# Tuning a minibinder against a Nocardia DUF7691 protein

The target is a DUF7691 domain-containing protein from Nocardia.

Target sequence: MGSHCIELRSARLDNVLSFIGATSLTANQVRALDTMKDRATAYQDTLDHQDIFWDLSIPDALDHLVRGRADTPGECAGCAYHAALQIIIASVGSDPAEVGYFRNPISYFFELDKELQRCGVPQELCSFGFLFAGPPAEIPFRIPGSLEGHPEVGHLARSRAKAVAEAYRAVIDKIDQDFVDDLTTLVEKLEFEHETWLREQERGPSWSVADTLFFSTD

Starting binder sequence: SRRLRYFYLKVVAYAAGFRMTPAEASPQVQERQLESIRAAGQNAERAYRVATGGRYAEEVERLIEELERAGTLEEIERLVRPVEERVQ

Co-folded model of the target and the binder:
């Protein structure tokens, strides 16, 4: 079945940003970037085998992001840029947590958000804003969107995970049954991220704490 | 067309992301979010050119022109609301 996976990773935003428009990289970051280039090449080889062409290769998109640009024209260049950004996030972030598989993720979550709003969830807590609104605004240039909502990078401040999860859990008994399993999975992942975030903060000031949840639709 | 519907949904998505941004965000953060909404409108125009001849041609062109001129959050919200209704 043609389906797209949504995955969630926690990461420090500053670690992601350190590869974007980089003026200098540490020795460790250079090694990480070499691994990212290998992954970008492998991904591009898969696309080439499938005769999929995005107006920009993923390795080139990665190089552009590192150099501080995302200005290649074309309807599908955003696909390459979002895939490259997913590679950067995967390099610095946690292991992925699976949110689910969806044939048409953007349409599915548009319908889910209508149902959430009908049940009383405020618009600012609905899923569209953290799944499909693109990467953080702290990236100092625009990254064009993908053509069909995948590849896509979305984000949510980790500090917001509890509020979103509580809002959804408050309405889960009222929403259309068709959404219950997927919404329950998303709520459980957000609750886990909140609980883990609290524990990481308790480890003291020298402990590196991820501040951002990144959602990757592929 | 399906591509045109997707690009309208993307405008909705950027507006939704903007609603999550605190009102006290810096002018630079606000401007980048506005630029993202404008880019989604431009992508809708490109999808229209590929689909050709749709009954929404004048509406898409008007939306692009208005998004390019918009300078405030209130102007963007006003423009996006009909898009949300259209993708129903």
């Amino acid at each position: 079945m043609g389906s797209h996976c949504i995955e969630l990773r926690s990461a420090r935003l500053d670690n992601v940003l350190s590869f974007i428009g980089a003026t200098s990289l540490t020795a460790n970051q250079v090694r990480a970037l070499d691994t990212m280039k290998d992954r970008a090449t492998a991904y591009q080889d898969t696309l080439d085998h499938q005769d999929i062409f995005w107006d920009l290769s993923i390795p080139d998109a990665l190089d552009h992001l590192v150099r501080g640009r995302a200005d290649t024209p074309g309807e599908c260049a955003g696909c390459a840029y979002h895939a490259a950004l997913q590679i950067i996030i995967a390099s610095v972030g946690s292991d992925p947590a699976e949110v689910g598989y969806f044939r048409n993720p953007i349409s599915y979550f548009f319908e889910l958000d209508k149902e959430l709003q009908r049940c009383g969830v405020p618009q600012e807590l609905c899923s569209f804003g953290f799944l499909f609104a693109g990467p953080p605004a702290e990236i100092p240039f625009r990254i064009p969107g993908s053509l069909e909502g995948h590849p896509e990078v979305g984000h949510l401040a980790r500090s917001r995970a509890k509020a979103v999860a509580e809002a959804y859990r408050a309405v889960i008994d009222k929403i259309d049954q068709d959404f219950v399993d997927d919404l329950t999975t998303l709520v459980e992942k957000l609750e886990f991220e909140h609980e883990t975030w609290l524990r990481e903060q308790e480890r003291g000031p020298s402990w590196s704490v991820a501040d951002t949840l990144f959602f990757s639709t592929d | 067309s399906r591509r045109l519907r997707y690009f309208y949904l993307k405008v909705v998505a950027y507006a939704a992301g903007f609603r999550m941004t605190p009102a006290e965000a810096s002018p630079q953060v606000q401007e980048r979010q506005l630029e993202s909404i404008r880019a989604a409108g431009q992508n809708a125009e490109r999808a229209y050119r590929v689909a050709t001849g749709g009954r929404y041609a004048e509406e898409v062109e008007r939306l692009i022109e208005e998004l390019e001129r918009a300078g405030t959050l209130e102007e963007i919200e006003r423009l996006v609301r009909p898009v949300e209704e259209r993708v129903q």

All structures and binding outcomes here are computed, with no experiment behind them.

## Trial 1

Introduced into the starting binder, our first template, Tyr6 to Arg, Leu9 to Trp, Arg32 to Trp and Glu35 to Asp produce a large loss in predicted binding.

In the template, Tyr6 and Leu9 rest against target Ile106, Arg32 hydrogen-bonds to the backbone of target Ala137 and Ile139, and Glu35 grazes target Arg142. The variant cannot be placed reliably, so disrupted packing and hydrogen bonding are only inferences.

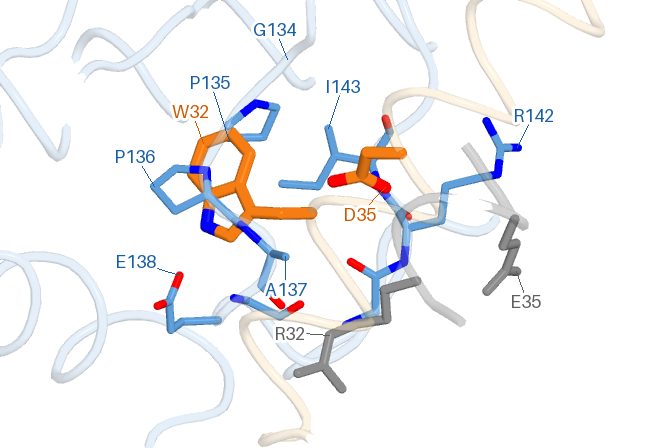
Arg32 to Trp and Glu35 to Asp, overlaid on the template pose near target Ala137, Ile139 and Arg142, with old side chains gray, new ones orange and target residues blue. Dashes in these pictures mark polar contacts in a single prediction; only those that persist from model to model count as bonds in the text.

## Trial 2

Arg3 to Met and Lys10 to Ile are predicted to leave the binder holding the target far less tightly.

Template Arg3 and Lys10 form salt bridges with target Glu75 and Glu152, respectively. No dependable pose emerges, but hydrophobic replacements cannot pair with these carboxylates, which plausibly explains the loss.

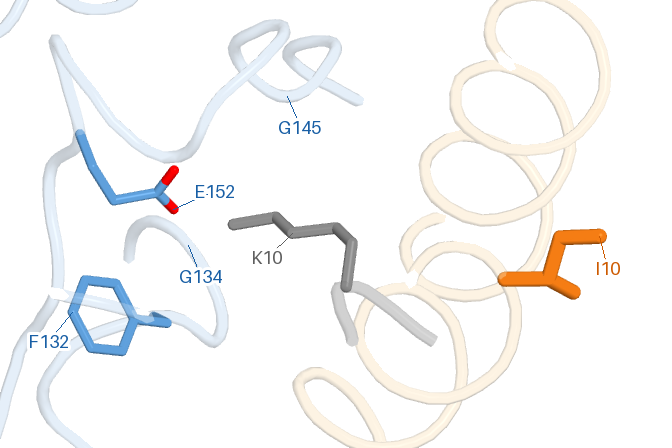
Lys10 to Ile, overlaid on the template pose near target Phe132 and Glu152.

## Trial 3

If Arg32 to Ile, Asn43 to Tyr and Gln88 to Tyr are engineered into the template, the target is expected to find it a much looser partner.

Isoleucine cannot donate Arg32's hydrogen bonds to the target backbone. Template Gln88 also hydrogen-bonds to target Lys114, while Asn43 has no lasting contact. With the new pose uncertain, the blame cannot be divided.

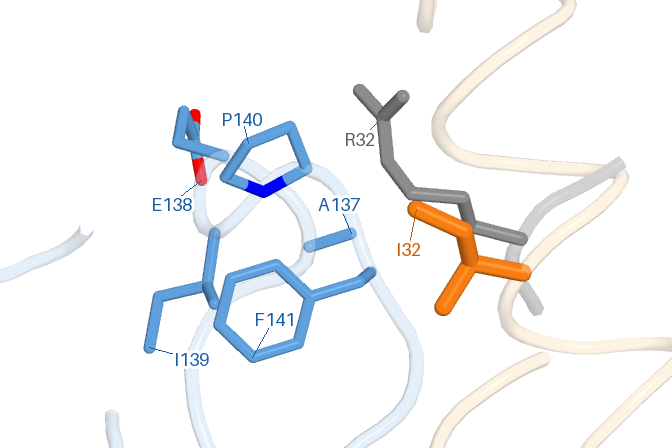
Arg32 to Ile beside target Ala137, Ile139 and Pro140.

## Trial 4

Tyr6 to Ile, Gln33 to Met, Ala39 to Trp and Ala47 to Arg — predicted call: far worse.

Template Tyr6 lies against target Ile106, Leu147 and Glu148 and hydrogen-bonds to the backbone of Ser146. Isoleucine lacks its ring and hydroxyl, and tryptophan may crowd target Arg142, where Ala39 sits. There is no reliable pose to check either idea.

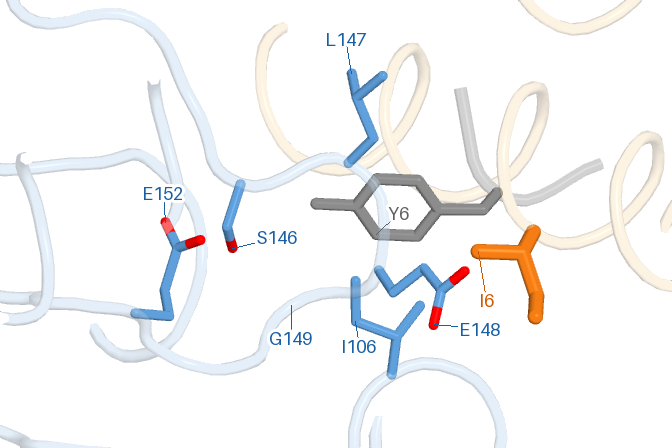
Tyr6 to Ile beside target Ile106, Ser146 and Leu147.

## Trial 5

Under evaluation are Val12 to Trp, Tyr14 to Phe and Met20 to Val, and the result is a far looser predicted binder.

The original residues meet target Phe128, Ala133 and the Gly129–Phe130 stretch, respectively. The variant's placement is unresolved, but changing side-chain sizes may spoil a close fit even when the chemistry stays hydrophobic.

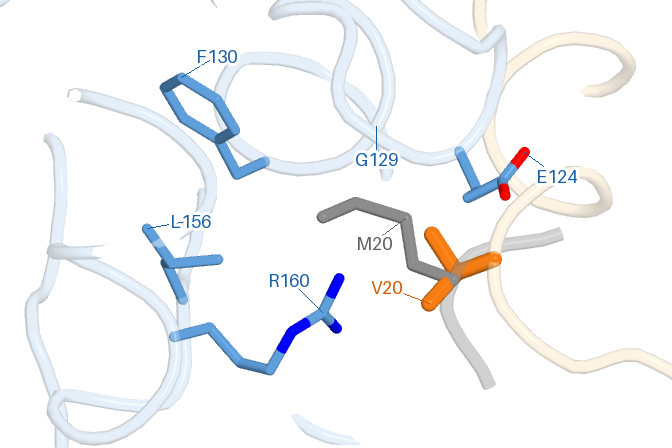
Met20 to Val, overlaid on the template pose near target Gly129 and Phe130.

## Trial 6

Introduced into the template, Arg5 to Ser, Ala13 to Asn, Arg19 to Thr and Met20 to His produce a steep drop in predicted binding.

Template Ala13 nestles against target Phe128 and Phe132, where a larger, polar side chain probably fits poorly. The other mutations may also contribute, and the variant yields no trustworthy pose.

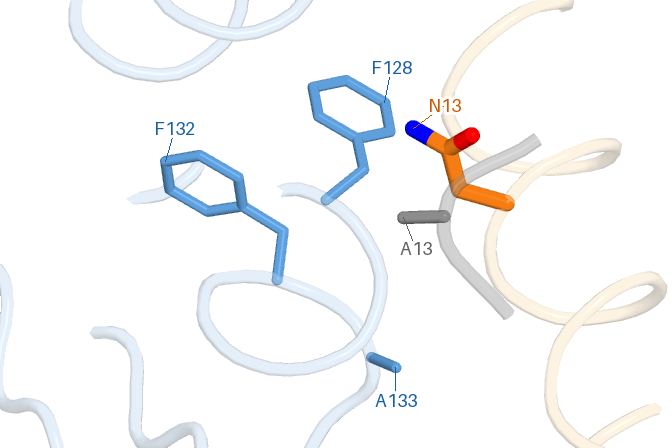
Ala13 to Asn, overlaid on the template pose near target Phe128 and Phe132.

## Trial 7

Arg2 to Ser and Lys10 to Tyr leave the modelled binder gripping the target far less tightly.

Template Arg2 only brushes target Asn104, whereas Lys10 engages target Glu152 and the backbone of Phe132. Losing the lysine is the likelier cause, although the variant cannot be positioned with confidence.

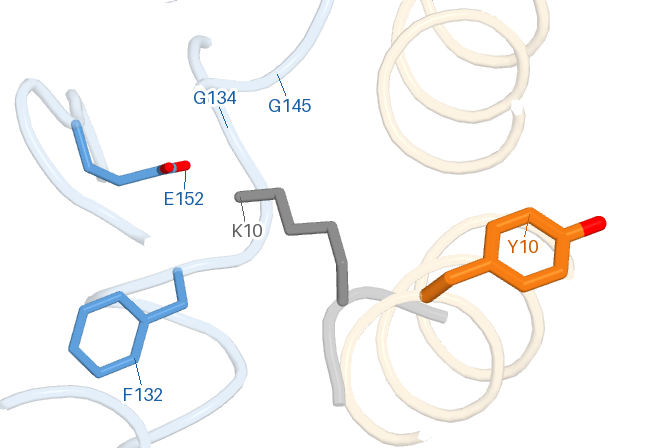
Lys10 to Tyr, overlaid on the template pose near target Phe132 and Glu152.

## Trial 8

If Ala16 to Trp and Arg32 to Thr are built in, the target is predicted to find the binder a far looser partner.

Template Ala16 touches target Phe128, perhaps leaving no room for tryptophan, and threonine probably cannot reach the target backbone as Arg32 does. The new binding geometry remains uncertain.

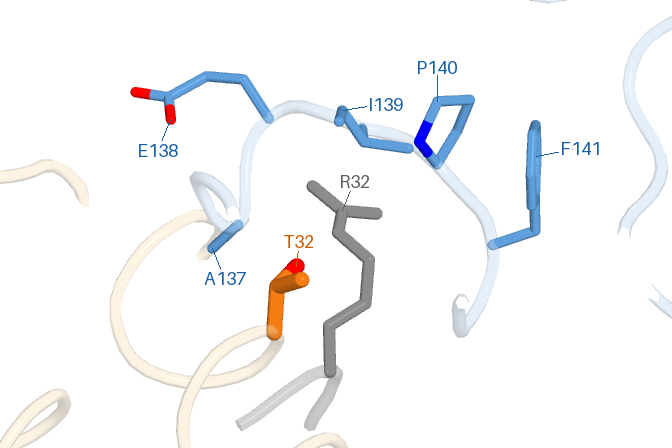
Arg32 to Thr beside target Ala137, Ile139 and Pro140.

## Trial 9

Val29 to Lys, Glu58 to Asp, Glu65 to Ala and Arg69 to Gln — predicted call: better.

Lys29 keeps valine's contact with target Ala137 and adds packing and a salt bridge with target Glu138. The other mutations lie in the binder's third helix, without steady target contacts. The charge pair is the likeliest explanation, though it is not tested alone. This variant becomes the template.

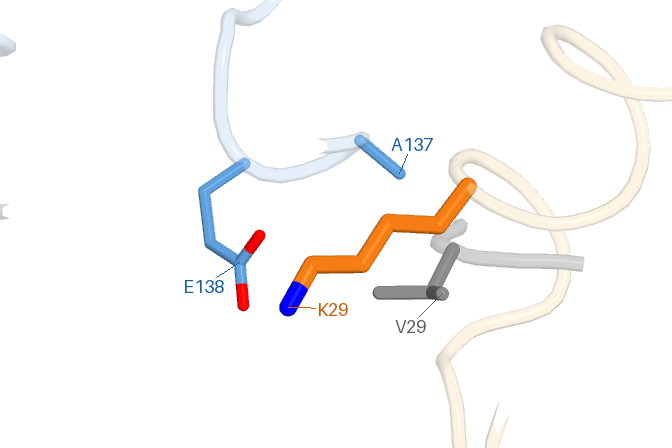
Val29 to Lys beside target Ala137 and Glu138.

## Trial 10

The candidates are Arg2 to Lys, Tyr6 to Asp, Leu9 to Asn and Met20 to Ser, and the resulting binder is predicted to be far looser than the template.

Template Arg2 now pairs with target Glu148, while Tyr6, Leu9 and Met20 cover hydrophobic target residues including Ile106, Phe110 and Phe130. Smaller polar replacements probably forfeit that packing, though no credible pose confirms it.

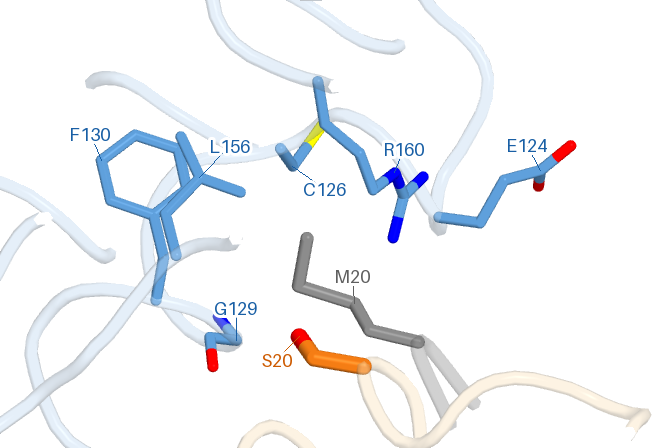
Met20 to Ser, overlaid on the template pose near target Gly129, Phe130 and Arg160.

## Trial 11

Introduced into the template, Glu45 to Trp and Arg86 to Ala produce a large gain in predicted binding.

These positions, in the binder's second and fourth helices, make no persistent target contact before or after, and binder Val87 loses its contact with target Phe110. The contacts do not explain the gain. Both mutations are carried forward.

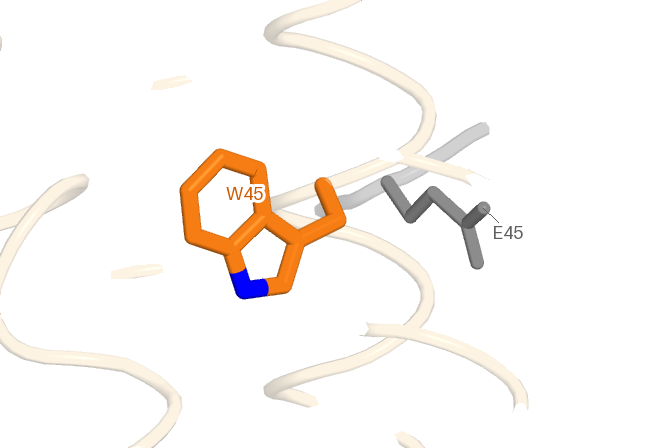
Glu45 to Trp, with no target residue close enough to draw.

## Trial 12

Pro22 to Lys, Leu63 to Lys and Glu66 to Gln are expected to leave the binder holding the target more tightly.

None of these positions engages the target, so the effect is presumably indirect. Binder Glu24 gains a salt bridge with target Arg160, and binder Met20 and Ala39 pick up target Leu125 and Arg142, respectively. Binder Arg32 lets go of target Ile139 and Phe141. All three mutations join the template.

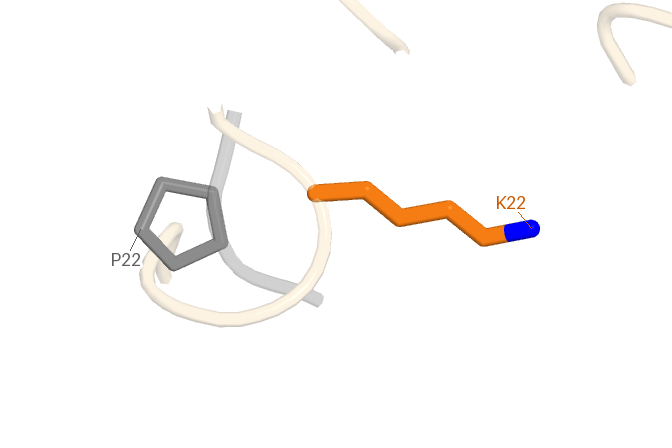
Pro22 to Lys, with no target residue near enough to show.

## Trial 13

If Arg2 to Glu, Lys10 to Arg, Tyr14 to Ile and Arg19 to His are engineered in, the target is predicted to find the binder a much looser partner.

Arg10 preserves lysine's contacts, and His19 still meets target Gln123. However, Glu2 loses the salt bridge with target Glu148, and Ile14 only skims target Ala133. The charge reversal and reduced packing are therefore the stronger suspects.

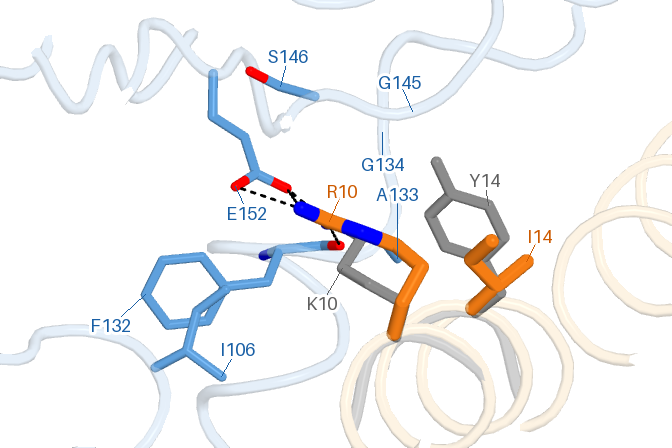
Lys10 to Arg and Tyr14 to Ile beside target Phe132, Ala133 and Glu152.

## Trial 14

Arg2 to Lys, Tyr6 to Val, Ala13 to Leu and Met20 to Trp — predicted call: far worse.

Template Met20 fits against target Leu125, Gly129 and Phe130. Variants with smaller and larger residues here all fare badly, hinting that its flexible shape matters. Each carries other mutations, however, and none gives a reliable pose.

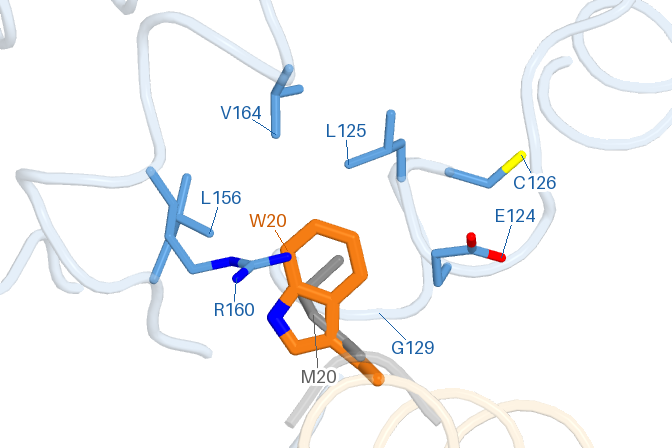
Met20 to Trp beside target Leu125, Gly129 and Arg160.

## Trial 15

Under evaluation are Tyr6 to His, Ala13 to Trp and Arg32 to Met, and the computed result is a far looser binder.

Tryptophan may overfill Ala13's space against target Phe128 and Phe132, while methionine cannot reproduce Arg32's hydrogen bond to target Ala137. Without a settled pose, these remain conjectures.

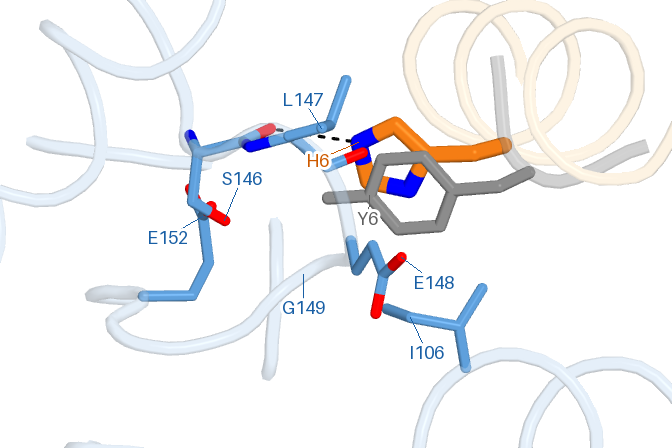
Tyr6 to His beside target Ile106, Ser146 and Leu147.

## Trial 16

Introduced into the template, Arg19 to Pro and Arg32 to Ala produce a large loss in predicted binding.

Pro19 gives up target Gln123, and Ala32 retains only a faint contact with target Ala137. Binder Met20 also loses its packing against target Leu125, Gly129 and Phe130, suggesting that proline distorts the helix beside it.

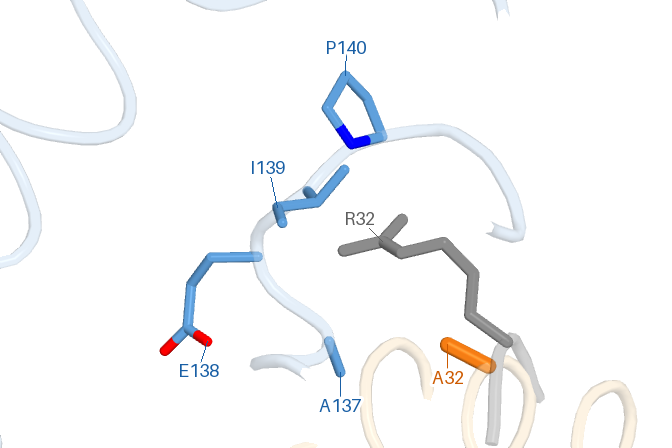
Arg32 to Ala beside target Ala137 and Pro140.

## Trial 17

Tyr6 to Ala and Gln33 to His are predicted to leave the binder holding the target less tightly.

His33, like glutamine, merely grazes target Ala137, whereas Ala6 loses all of tyrosine's contacts, making it the likelier cause. The salt bridges from binder Arg2 and Glu24 to target Glu148 and Arg160 also disappear.

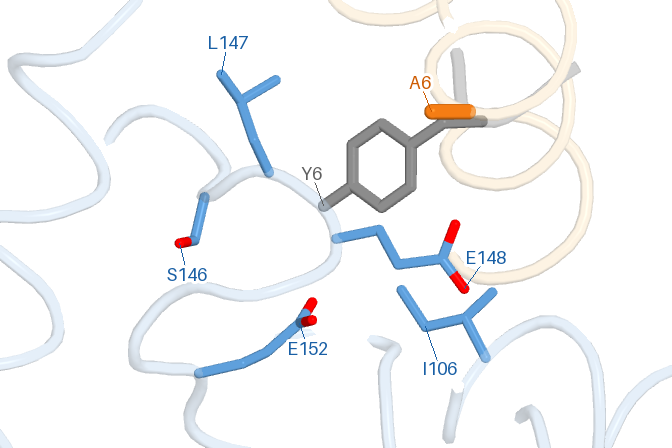
Tyr6 to Ala beside target Ile106, Ser146, Leu147 and Glu148.

## What the target wants

The best design comes from trial 12 and retains the mutations of trials 9 and 11. It has a confidently modelled interface and is predicted to bind far better than the start.

Final sequence: SRRLRYFYLKVVAYAAGFRMTKAEASPQKQERQLESIRAAGQNAWRAYRVATGGRYADEVERKIAQLEQAGTLEEIERLVRPVEEAVQ

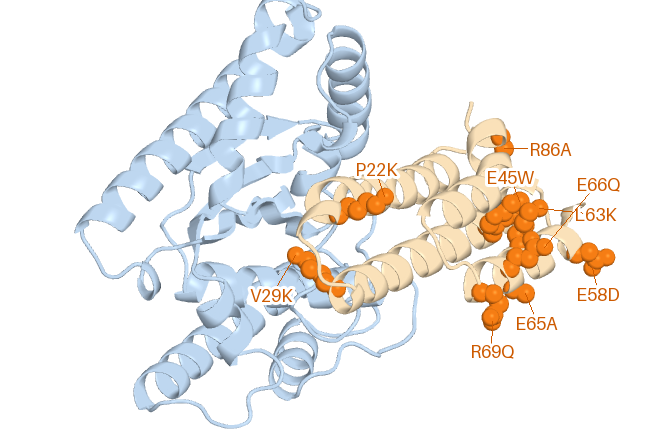
The final complex, with the target pale blue, the binder pale orange and side chains that differ from the start as orange spheres.

The predictions favor keeping the hydrophobic face of the binder's first helix. Tyr6, Phe7 and Leu9 cover target Ile106, Phe110 and Leu147. Small residues at 12, 13 and 16 accommodate target Phe128, Tyr14 meets target Ala133, and flexible Met20 lies along target Leu125 and Phe130.

They also favor complementary charges: binder Arg2, Arg3, Lys10 and Lys29 opposite target Glu148, Glu75, Glu152 and Glu138, respectively, and binder Glu24 opposite target Arg160. At binder position 32, arginine supplies a long hydrogen-bond donor to the target backbone.

The predictions argue against bulk at the small positions, lost or reversed interface charges, proline at 19, and replacing Tyr6, Met20 or Arg32. Predicted gains come with this core intact and with mutations at position 29 or outside the interface. Because every trial combines mutations, each single-position preference remains an inference.